A nanobody against a Streptacidiphilus nuclear transport factor 2 family protein

The surface covered by this nanobody is largely helical. The target, a nuclear transport factor 2 family protein from Streptacidiphilus, presents nonpolar patches among charged side chains on its early helices, bordered by a strand and a loop.

Target sequence: MNTNTTEISRNVVEAYIEALSSGRIDDAKAMFAEDATWTLGGDLPMSGTWHGRKGIFEDFLGLAFGRLDATTVALNTTNLVAVGDTVVVEWTSDATARDGGHYHQQCAGFFIVRDGLIAAVREYFDTDHARRVLFAA

Starting nanobody: QVQLQESGGGLVQAGGSLRLSCAASGIIIILNIAAWYRQTPGKQRERIAIITIGGVTDYVDSVKGRFTISRDDAKNTMYLQMNSLIPEDTAVYYCNLAKYRLGRRQEFWGRGTQVTVSS

In silico complex, binder last:
């Protein structure tokens, strides 16, 4: 196993997490490959694969923020494991939904790093909670 | 022990060019986000150029198109090529390496190098 590869992967993903949490969206985008993908598992309206920096940061994140009060969003990393090109992150997401409900999500994501850029993310969380709080008619 | 050493500063006439170098020891540039900052007297230090671990670059508007950040991974050195210099570019220039651990910033700075652009 190349120790340099694991350290690169971890450092890229940690830089992304910090930039996103600080609201520095342009810095967060710069950690991704231009053709990167973000896949949300499950069967929610926003589930599926989002393509490219625009698809991820404008379309996917736009749908999520559109249903939350973005000023209340708190993201907390609770675990991170890096091996080679793969970084697995667990985090919580807390926010007030736009209709006033409390959103408390436990997430896991597989971040795949190639050439020092995040190339793919596969994310999983409690889709029942998200449906009840964010997508209830 | 981590050391970042800038070189290549000095006095240059407006319209001229300089290349700044930052040699790193005790720390590996490609494991960090690398940046150039500058500071004029009485102002806060400003990040003017950044190169990510994956090689993506960005610049503040005042230097975009004139300055180019780069790195040589084999030499563990990063550079700032400064073209079409104007008197407003006069400042102390600093190299910076940073990474994060659970939101905590770990960073290192060089001592700085003076660039003076005369009209």
């Amino acid at each position: 196993m190349n120790t340099n590869t694991t350290e690169i992967s971890r450092n890229v993903v940690e830089a992304y997490i910090e930039a996103l949490s600080s609201g520095r969206i342009d810095d967060a985008k710069a950690m991704f490959a231009e053709d990167a993908t973000w896949t949300l598992g499950g069967d929610l309206p926003m589930s599926g694969t989002w393509h490219g920096r625009k698809g991820i940061f404008e379309d996917f994140l736009g749908l999520a923020f559109g249903r939350l009060d973005a000023t209340t969003v708190a993201l907390n990393t609770t675990n991170l494991v890096a091996v080679g090109d793969t970084v697995v992150v667990e985090w919580t997401s807390d926010a007030t939904a736009r209709d006033g409900g409390h959103y408390h999500q436990q997430c896991a994501g597989f971040f795949i790093v190639r050439d020092g850029l995040i190339a793919a993310v596969r994310e999983y969380f409690d889709t029942d909670h998200a449906r009840r709080v964010l997508f209830a008619a | 022990q981590v050391q970042l050493q800038e070189s290549g500063g000095g006095l240059v006439q407006a319209g001229g060019s300089l290349r700044l170098s930052c040699a790193a020891s005790g720390i590996i540039i490609i494991l960090n986000i690398a940046a150039w900052y500058r500071q004029t007297p009485g102002k806060q230090r400003e990040r003017i150029a950044i190169i990510t671990i994956g090689g993506v670059t960005d610049y503040v508007d005042s230097v975009k198109g004139r300055f180019t950040i780069s790195r040589d991974d084999a030499k563990n050195t990063m550079y700032l090529q400064m073209n079409s210099l104007i008197p407003e570019d006069t400042a102390v220039y600093y190299c910076n390496l940073a990474k994060y651990r659970l939101g905590r910033r770990q960073e290192f700075w060089g001592r700085g190098t003076q660039v003076t652009v005369s009209s």

Residues are numbered sequentially along each chain, not by an antibody scheme. All structures and outcomes here are model predictions, and experiments might show otherwise. Every swap is made in the binder, on the best design so far, called the incumbent.

The first variant is p.Val56Thr, in CDR2, where valine rests against target Ala30. Seemingly, its predicted affinity is far lower than that of the starting design. Threonine still reaches Ala30 and has nearly the same shape, so the likely cost is a hydroxyl placed where a methyl suited the nonpolar contact.

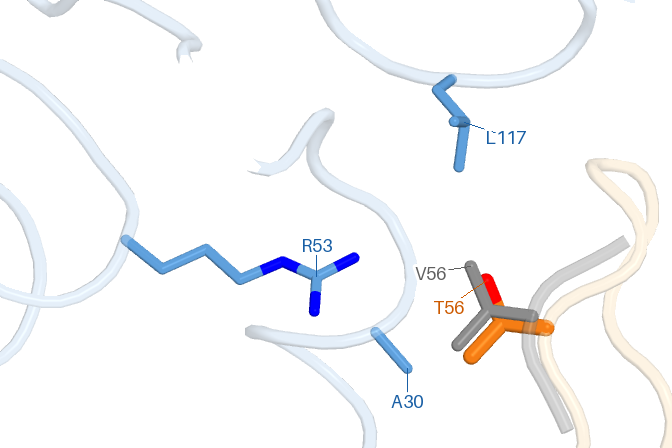
The p.Val56Thr swap beside target Ala30, Arg53 and Leu117, with the old side chain gray, the new one orange and target residues blue. Each close-up shows one of several predicted models, with close polar atoms joined by dashes; a bond that most other predictions lack is treated as absent in the text.

Also in CDR2, p.Ile53Phe replaces an isoleucine that lies against target Asn11 and Val12. This variant looks like a large step backward in predicted binding. No reliable bound arrangement emerges, so there are no new contacts to read. The ring may be too bulky for this place on the helix.

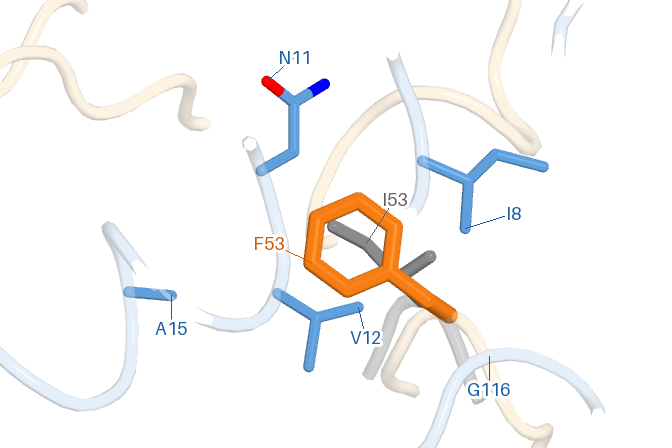
The p.Ile53Phe swap near target Ile8, Asn11, Val12 and Ala15.

In CDR3, p.Leu102Tyr changes a leucine that touches target Thr77 and forms a backbone hydrogen bond to target Glu14. In terms of predicted binding, the swap makes the binder superior to the incumbent. Tyrosine keeps both contacts, extends to Asn79 and hydrogen bonds to the backbone of Leu80. Binder Arg101 also gains a salt bridge with Glu14, while binder Thr52 loses touch with Ala30. A ring tipped with a hydroxyl plausibly suits the strand, where it can both pack and find a backbone partner. This variant becomes the incumbent.

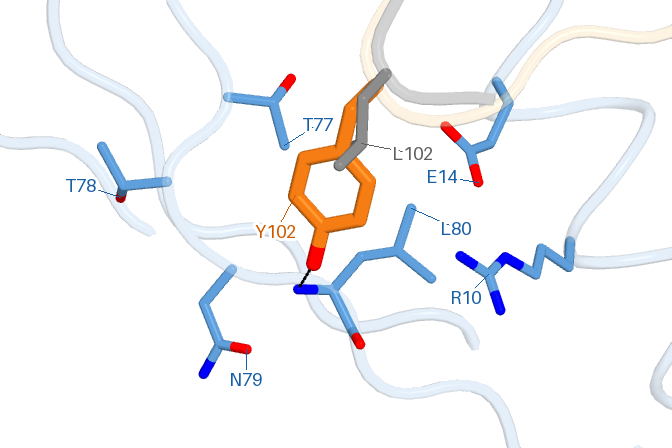
The p.Leu102Tyr swap with target Glu14, Thr77, Asn79 and Leu80.

The variant p.Thr52Tyr/p.Arg101Ile alters two loops. Thr52 in CDR2 contacts target Met31, while Arg101 in CDR3 lies along the like-charged target Arg10, hydrogen bonds to Asn11 and pairs with Glu14. With both swaps, the complex is expected to be less stable. Tyr52 hydrogen bonds to Asp27 and covers Ala30 and Met31, but Ile101 only grazes Arg10 and Glu14, and binder Leu31 loses contact with target Asn4. Losing the arginine's polar bonds may outweigh any gain at 52, though the swaps are not separated.

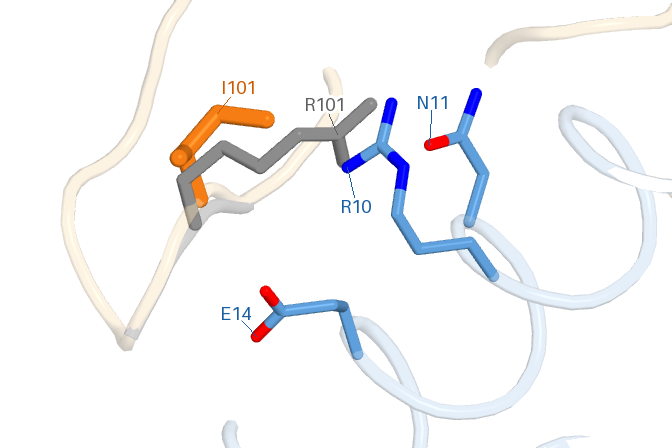
The p.Arg101Ile swap facing target Arg10, Asn11 and Glu14.

In p.Ile28Val/p.Gly54Asp, the original CDR1 isoleucine just brushes target Asn4, and the CDR2 glycine makes a backbone-to-backbone hydrogen bond with target Gly116. Carrying this pair, the nanobody is predicted to be a much weaker binder than the incumbent. Its placement on the target becomes uncertain. Suspicion falls on the aspartate, which adds bulk and a negative charge near target Asp115, but the valine may contribute.

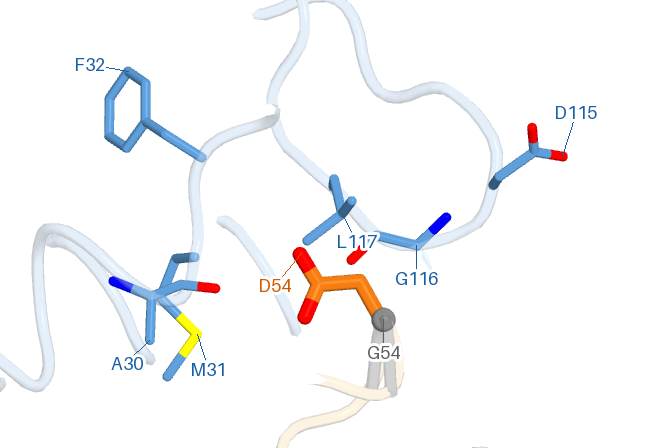
The p.Gly54Asp swap, laid onto the earlier design's pose, near target Asp115, Gly116 and Leu117.

The swap p.Ile53Phe now comes on the Tyr102 background, where the isoleucine still contacts target Asn11 and Val12. Its computed affinity is far below the incumbent's. Again the model finds no dependable pose, suggesting that the added contacts in CDR3 cannot offset a poor fit in CDR2.

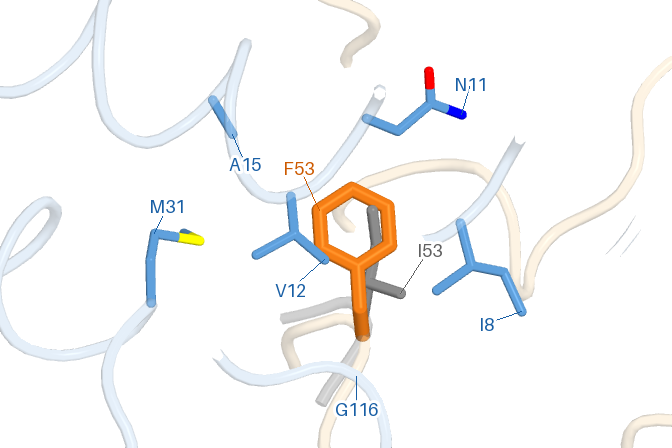
The p.Ile53Phe swap among target Asn11, Val12, Ala15 and Met31.

The variant p.Ile30Glu/p.Thr52Phe replaces a CDR1 isoleucine with no consistent target contact, together with the threonine that touches target Met31. On the predictions, it looks like an improvement. Phe52 spreads over Asp27, Ala30 and Met31, whereas Glu30 only skims Ile8. Elsewhere, binder Asp58 comes near the like-charged target Asp27, and binder Tyr102 slips off Asn79. The ring's broader coverage is a plausible source of the gain, but neither swap can be credited alone. Both pass into the new incumbent.

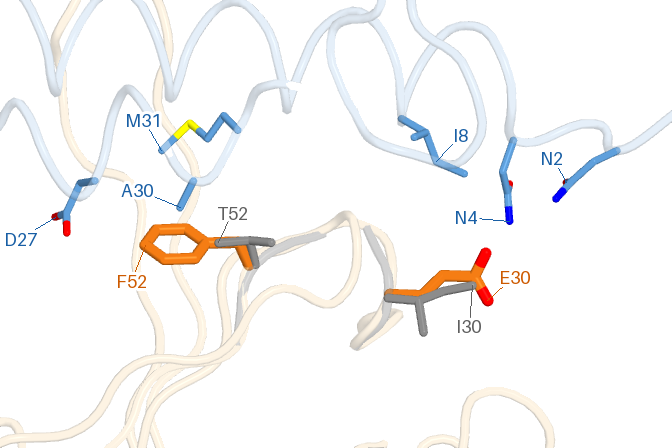
The p.Ile30Glu/p.Thr52Phe swaps with target Ile8, Asp27, Ala30 and Met31.

In CDR1, p.Leu31Val shortens a leucine that nestles against target Glu7 and Ile8 and has a backbone hydrogen bond to Asn11. For binding the target, the swap is predicted to leave the nanobody far inferior to the incumbent. The complex has no well-defined arrangement. Valine, which branches closer to the backbone, may fall short of the helix or disturb the hydrogen bond.

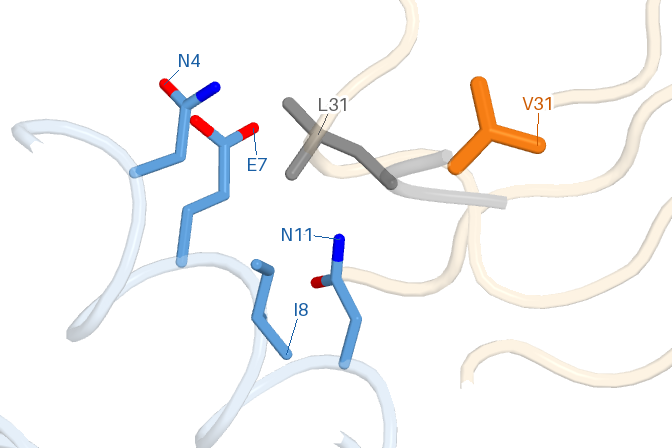
The p.Leu31Val swap, laid onto the earlier design's pose, beside target Glu7, Ile8 and Asn11.

The reversion p.Tyr102Leu removes a tyrosine that contacts target Thr77 and hydrogen bonds to both Glu14 and the Leu80 backbone. Assuming the binder acquires this swap, the modelled complex is less stable. Leucine preserves the Thr77 contact and the backbone bond to Glu14 but loses the bond to Leu80. This mirrors the forward swap and supports the inference that the hydroxyl's reach to the strand matters.

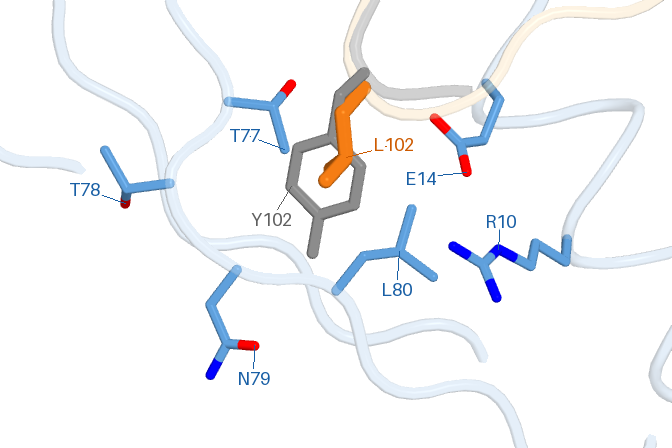
The p.Tyr102Leu swap with target Glu14, Thr77 and Leu80.

With p.Phe52Met, a flexible chain replaces the ring that covers target Asp27, Ala30 and Met31. The resulting nanobody is probably a much weaker binder than the incumbent, by the model's estimate. It cannot be placed on the target with confidence. Nonpolar character alone appears insufficient, and shape may matter more. A ring is not essential for docking, however, since earlier designs dock with threonine here.

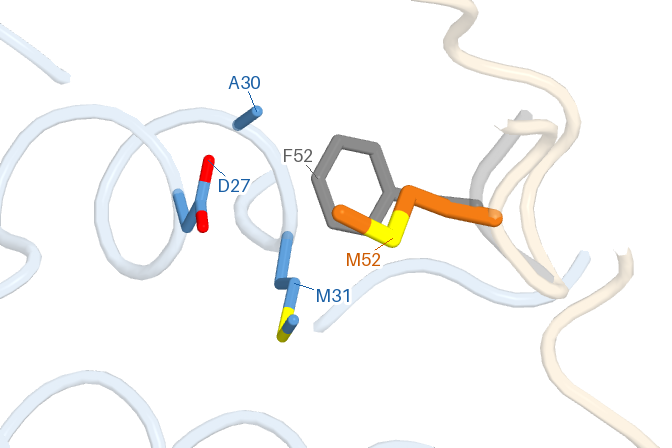
The p.Phe52Met swap over target Asp27, Ala30 and Met31.

In CDR3, p.Tyr100Val replaces a tyrosine lying across target Glu14, Ala15 and Glu18. Seemingly, the variant's predicted affinity is about the same as the incumbent's. Valine touches the same residues, and binder Arg105 gains packing and a salt bridge with Glu18 while approaching the like-charged target Arg24. Binder Arg101 no longer packs against Arg10, nor binder Tyr102 against Thr77, and binder Asp58 moves away from Asp27. These gains and losses may cancel. The incumbent keeps Tyr100.

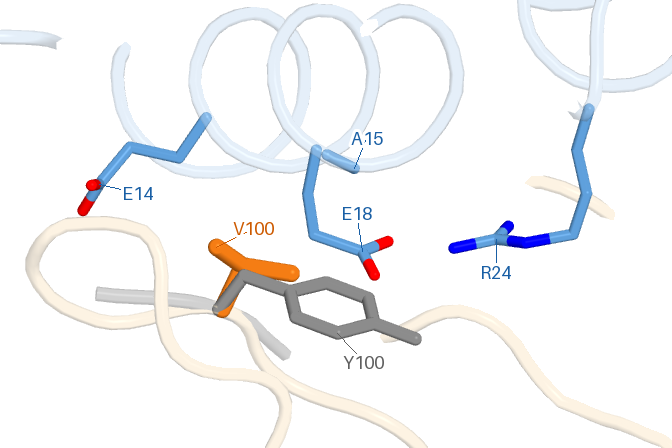
The p.Tyr100Val swap near target Glu14, Ala15, Glu18 and Arg24.

The swap p.Arg101Gln takes the charge from the residue that lies along target Arg10 and bonds to Asn11 and Glu14. In the model, this looks like a large step backward for binding. Glutamine makes only glancing contact with Glu14, and binder Tyr102 loses its hold on Thr77 and Leu80. Binder Arg105 settles against Glu18, near Arg24, and binder Asp58 leaves Asp27, without evident rescue. Since isoleucine also loses the polar bonds, arginine's length and charge seem to matter more than any repulsion from Arg10.

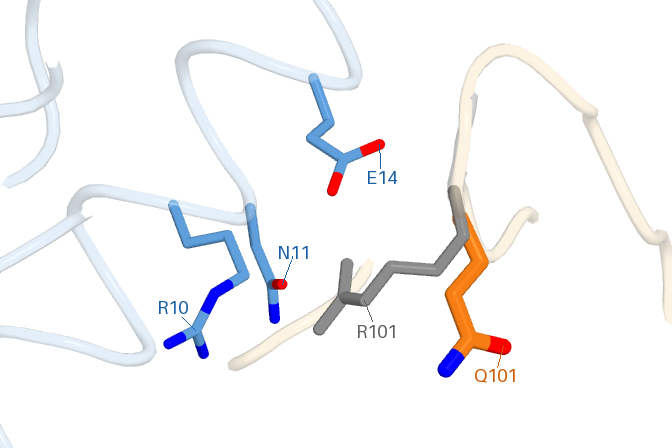
The p.Arg101Gln swap facing target Arg10, Asn11 and Glu14.

The variant p.Ile53Gln/p.Gly54Gln changes both the isoleucine against target Asn11 and Val12 and the glycine bonded to target Gly116. In terms of expected binding, the pair makes the nanobody far inferior to the incumbent. No credible pose is found. Lost nonpolar packing at 53 or crowding at 54 could each be responsible.

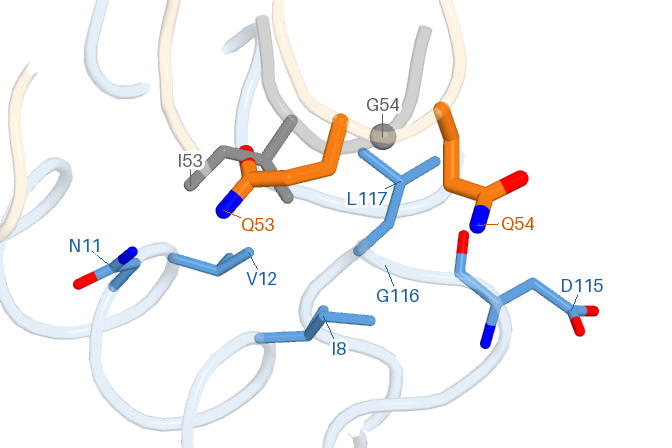
The p.Ile53Gln/p.Gly54Gln swaps near target Asn11, Val12, Asp115 and Gly116.

On its own, p.Gly54Gln adds a side chain where the binder's backbone meets that of target Gly116. With this swap, the complex is expected to be far less stable. The pose is again unresolved, so this change is enough without one at 53. Neutral glutamine fares badly, as does the variant containing aspartate, which points to lack of room, or a backbone shape peculiar to glycine, more than to charge.

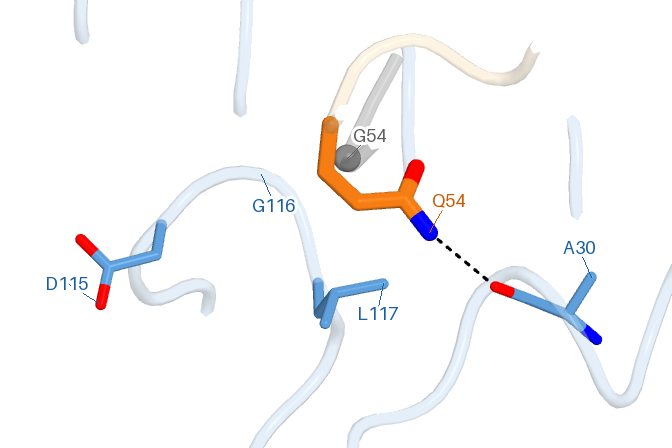
The p.Gly54Gln swap beside target Asp115, Gly116 and Leu117.

The swap p.Tyr100Phe removes the hydroxyl from the ring lying on target Glu14, Ala15 and Glu18. Carrying it, the nanobody is predicted to be a stronger binder than the incumbent. Phenylalanine keeps those contacts, binder Tyr102 adds packing on target Thr78 and Asn79, and binder Arg105 nears target Arg24. The local contacts do not explain the gain, which may come from the loop seating better on the strand. Together with the valine result, this suggests the hydroxyl is dispensable. The variant becomes the incumbent.

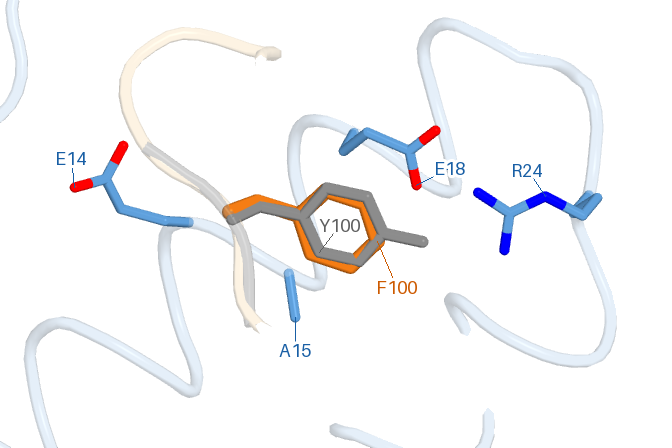
The p.Tyr100Phe swap across target Glu14, Ala15 and Glu18.

On this background, p.Leu31Val again replaces the leucine that contacts target Glu7, Ile8 and Asn11. The variant's computed affinity is far lower than the incumbent's. As before, no trustworthy pose emerges, reinforcing the inference that this site needs leucine's reach or shape.

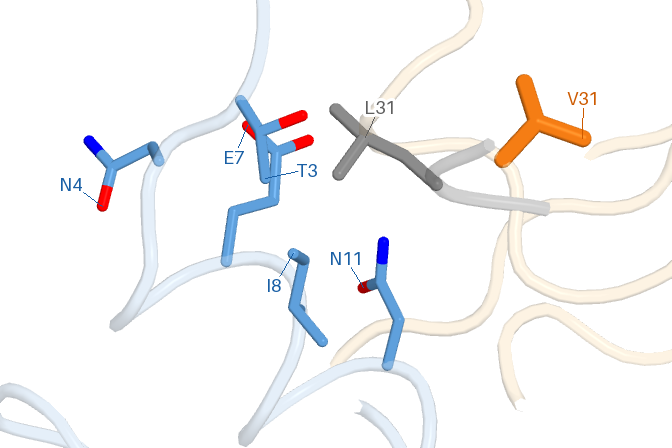
The p.Leu31Val swap, laid onto the earlier design's pose, near target Asn4, Glu7, Ile8 and Asn11.

The best design overall is p.Ile30Glu/p.Thr52Phe/p.Tyr100Phe/p.Leu102Tyr, predicted to bind far better than the starting nanobody. In its confidently modelled interface, Glu30 also packs against and hydrogen bonds to target Thr3.

Final nanobody: QVQLQESGGGLVQAGGSLRLSCAASGIIIELNIAAWYRQTPGKQRERIAIIFIGGVTDYVDSVKGRFTISRDDAKNTMYLQMNSLIPEDTAVYYCNLAKFRYGRRQEFWGRGTQVTVSS

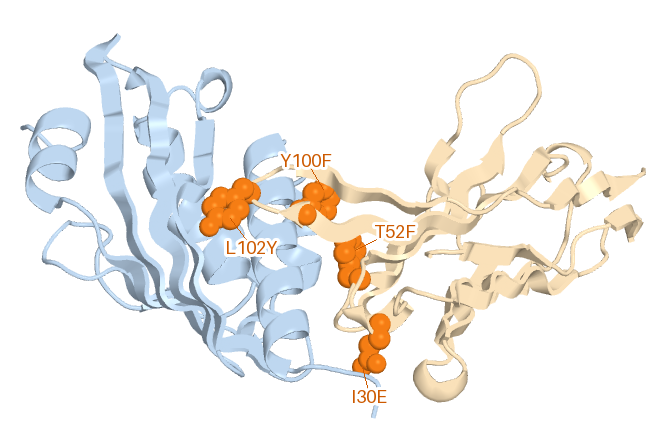
The whole final complex, with the target pale blue, the binder pale orange and the side chains that differ from the start as orange spheres.

Against this target, the predictions favor closely fitted nonpolar side chains on the helices: binder Leu31 on Glu7 and Ile8, Ile53 on Asn11 and Val12, Val56 on Ala30, and Phe52 across Asp27, Ala30 and Met31, the last introduced together with Glu30. Binder position 100 tolerates valine but does best with phenylalanine over Glu14, Ala15 and Glu18. The favored polar anchors are binder Arg101 for Asn11 and Glu14, Tyr102 for the Leu80 backbone, and Gly54 for the backbone of Gly116. The binder's Ile33 on Ala15 and its framework Arg47 salt bridge to Asp27 persist but are untested.

The predictions disfavor a shorter side chain at binder position 31, methionine at 52, a ring at 53, a side chain at 54, a hydroxyl at 56, an uncharged residue at 101 and a return to leucine at 102.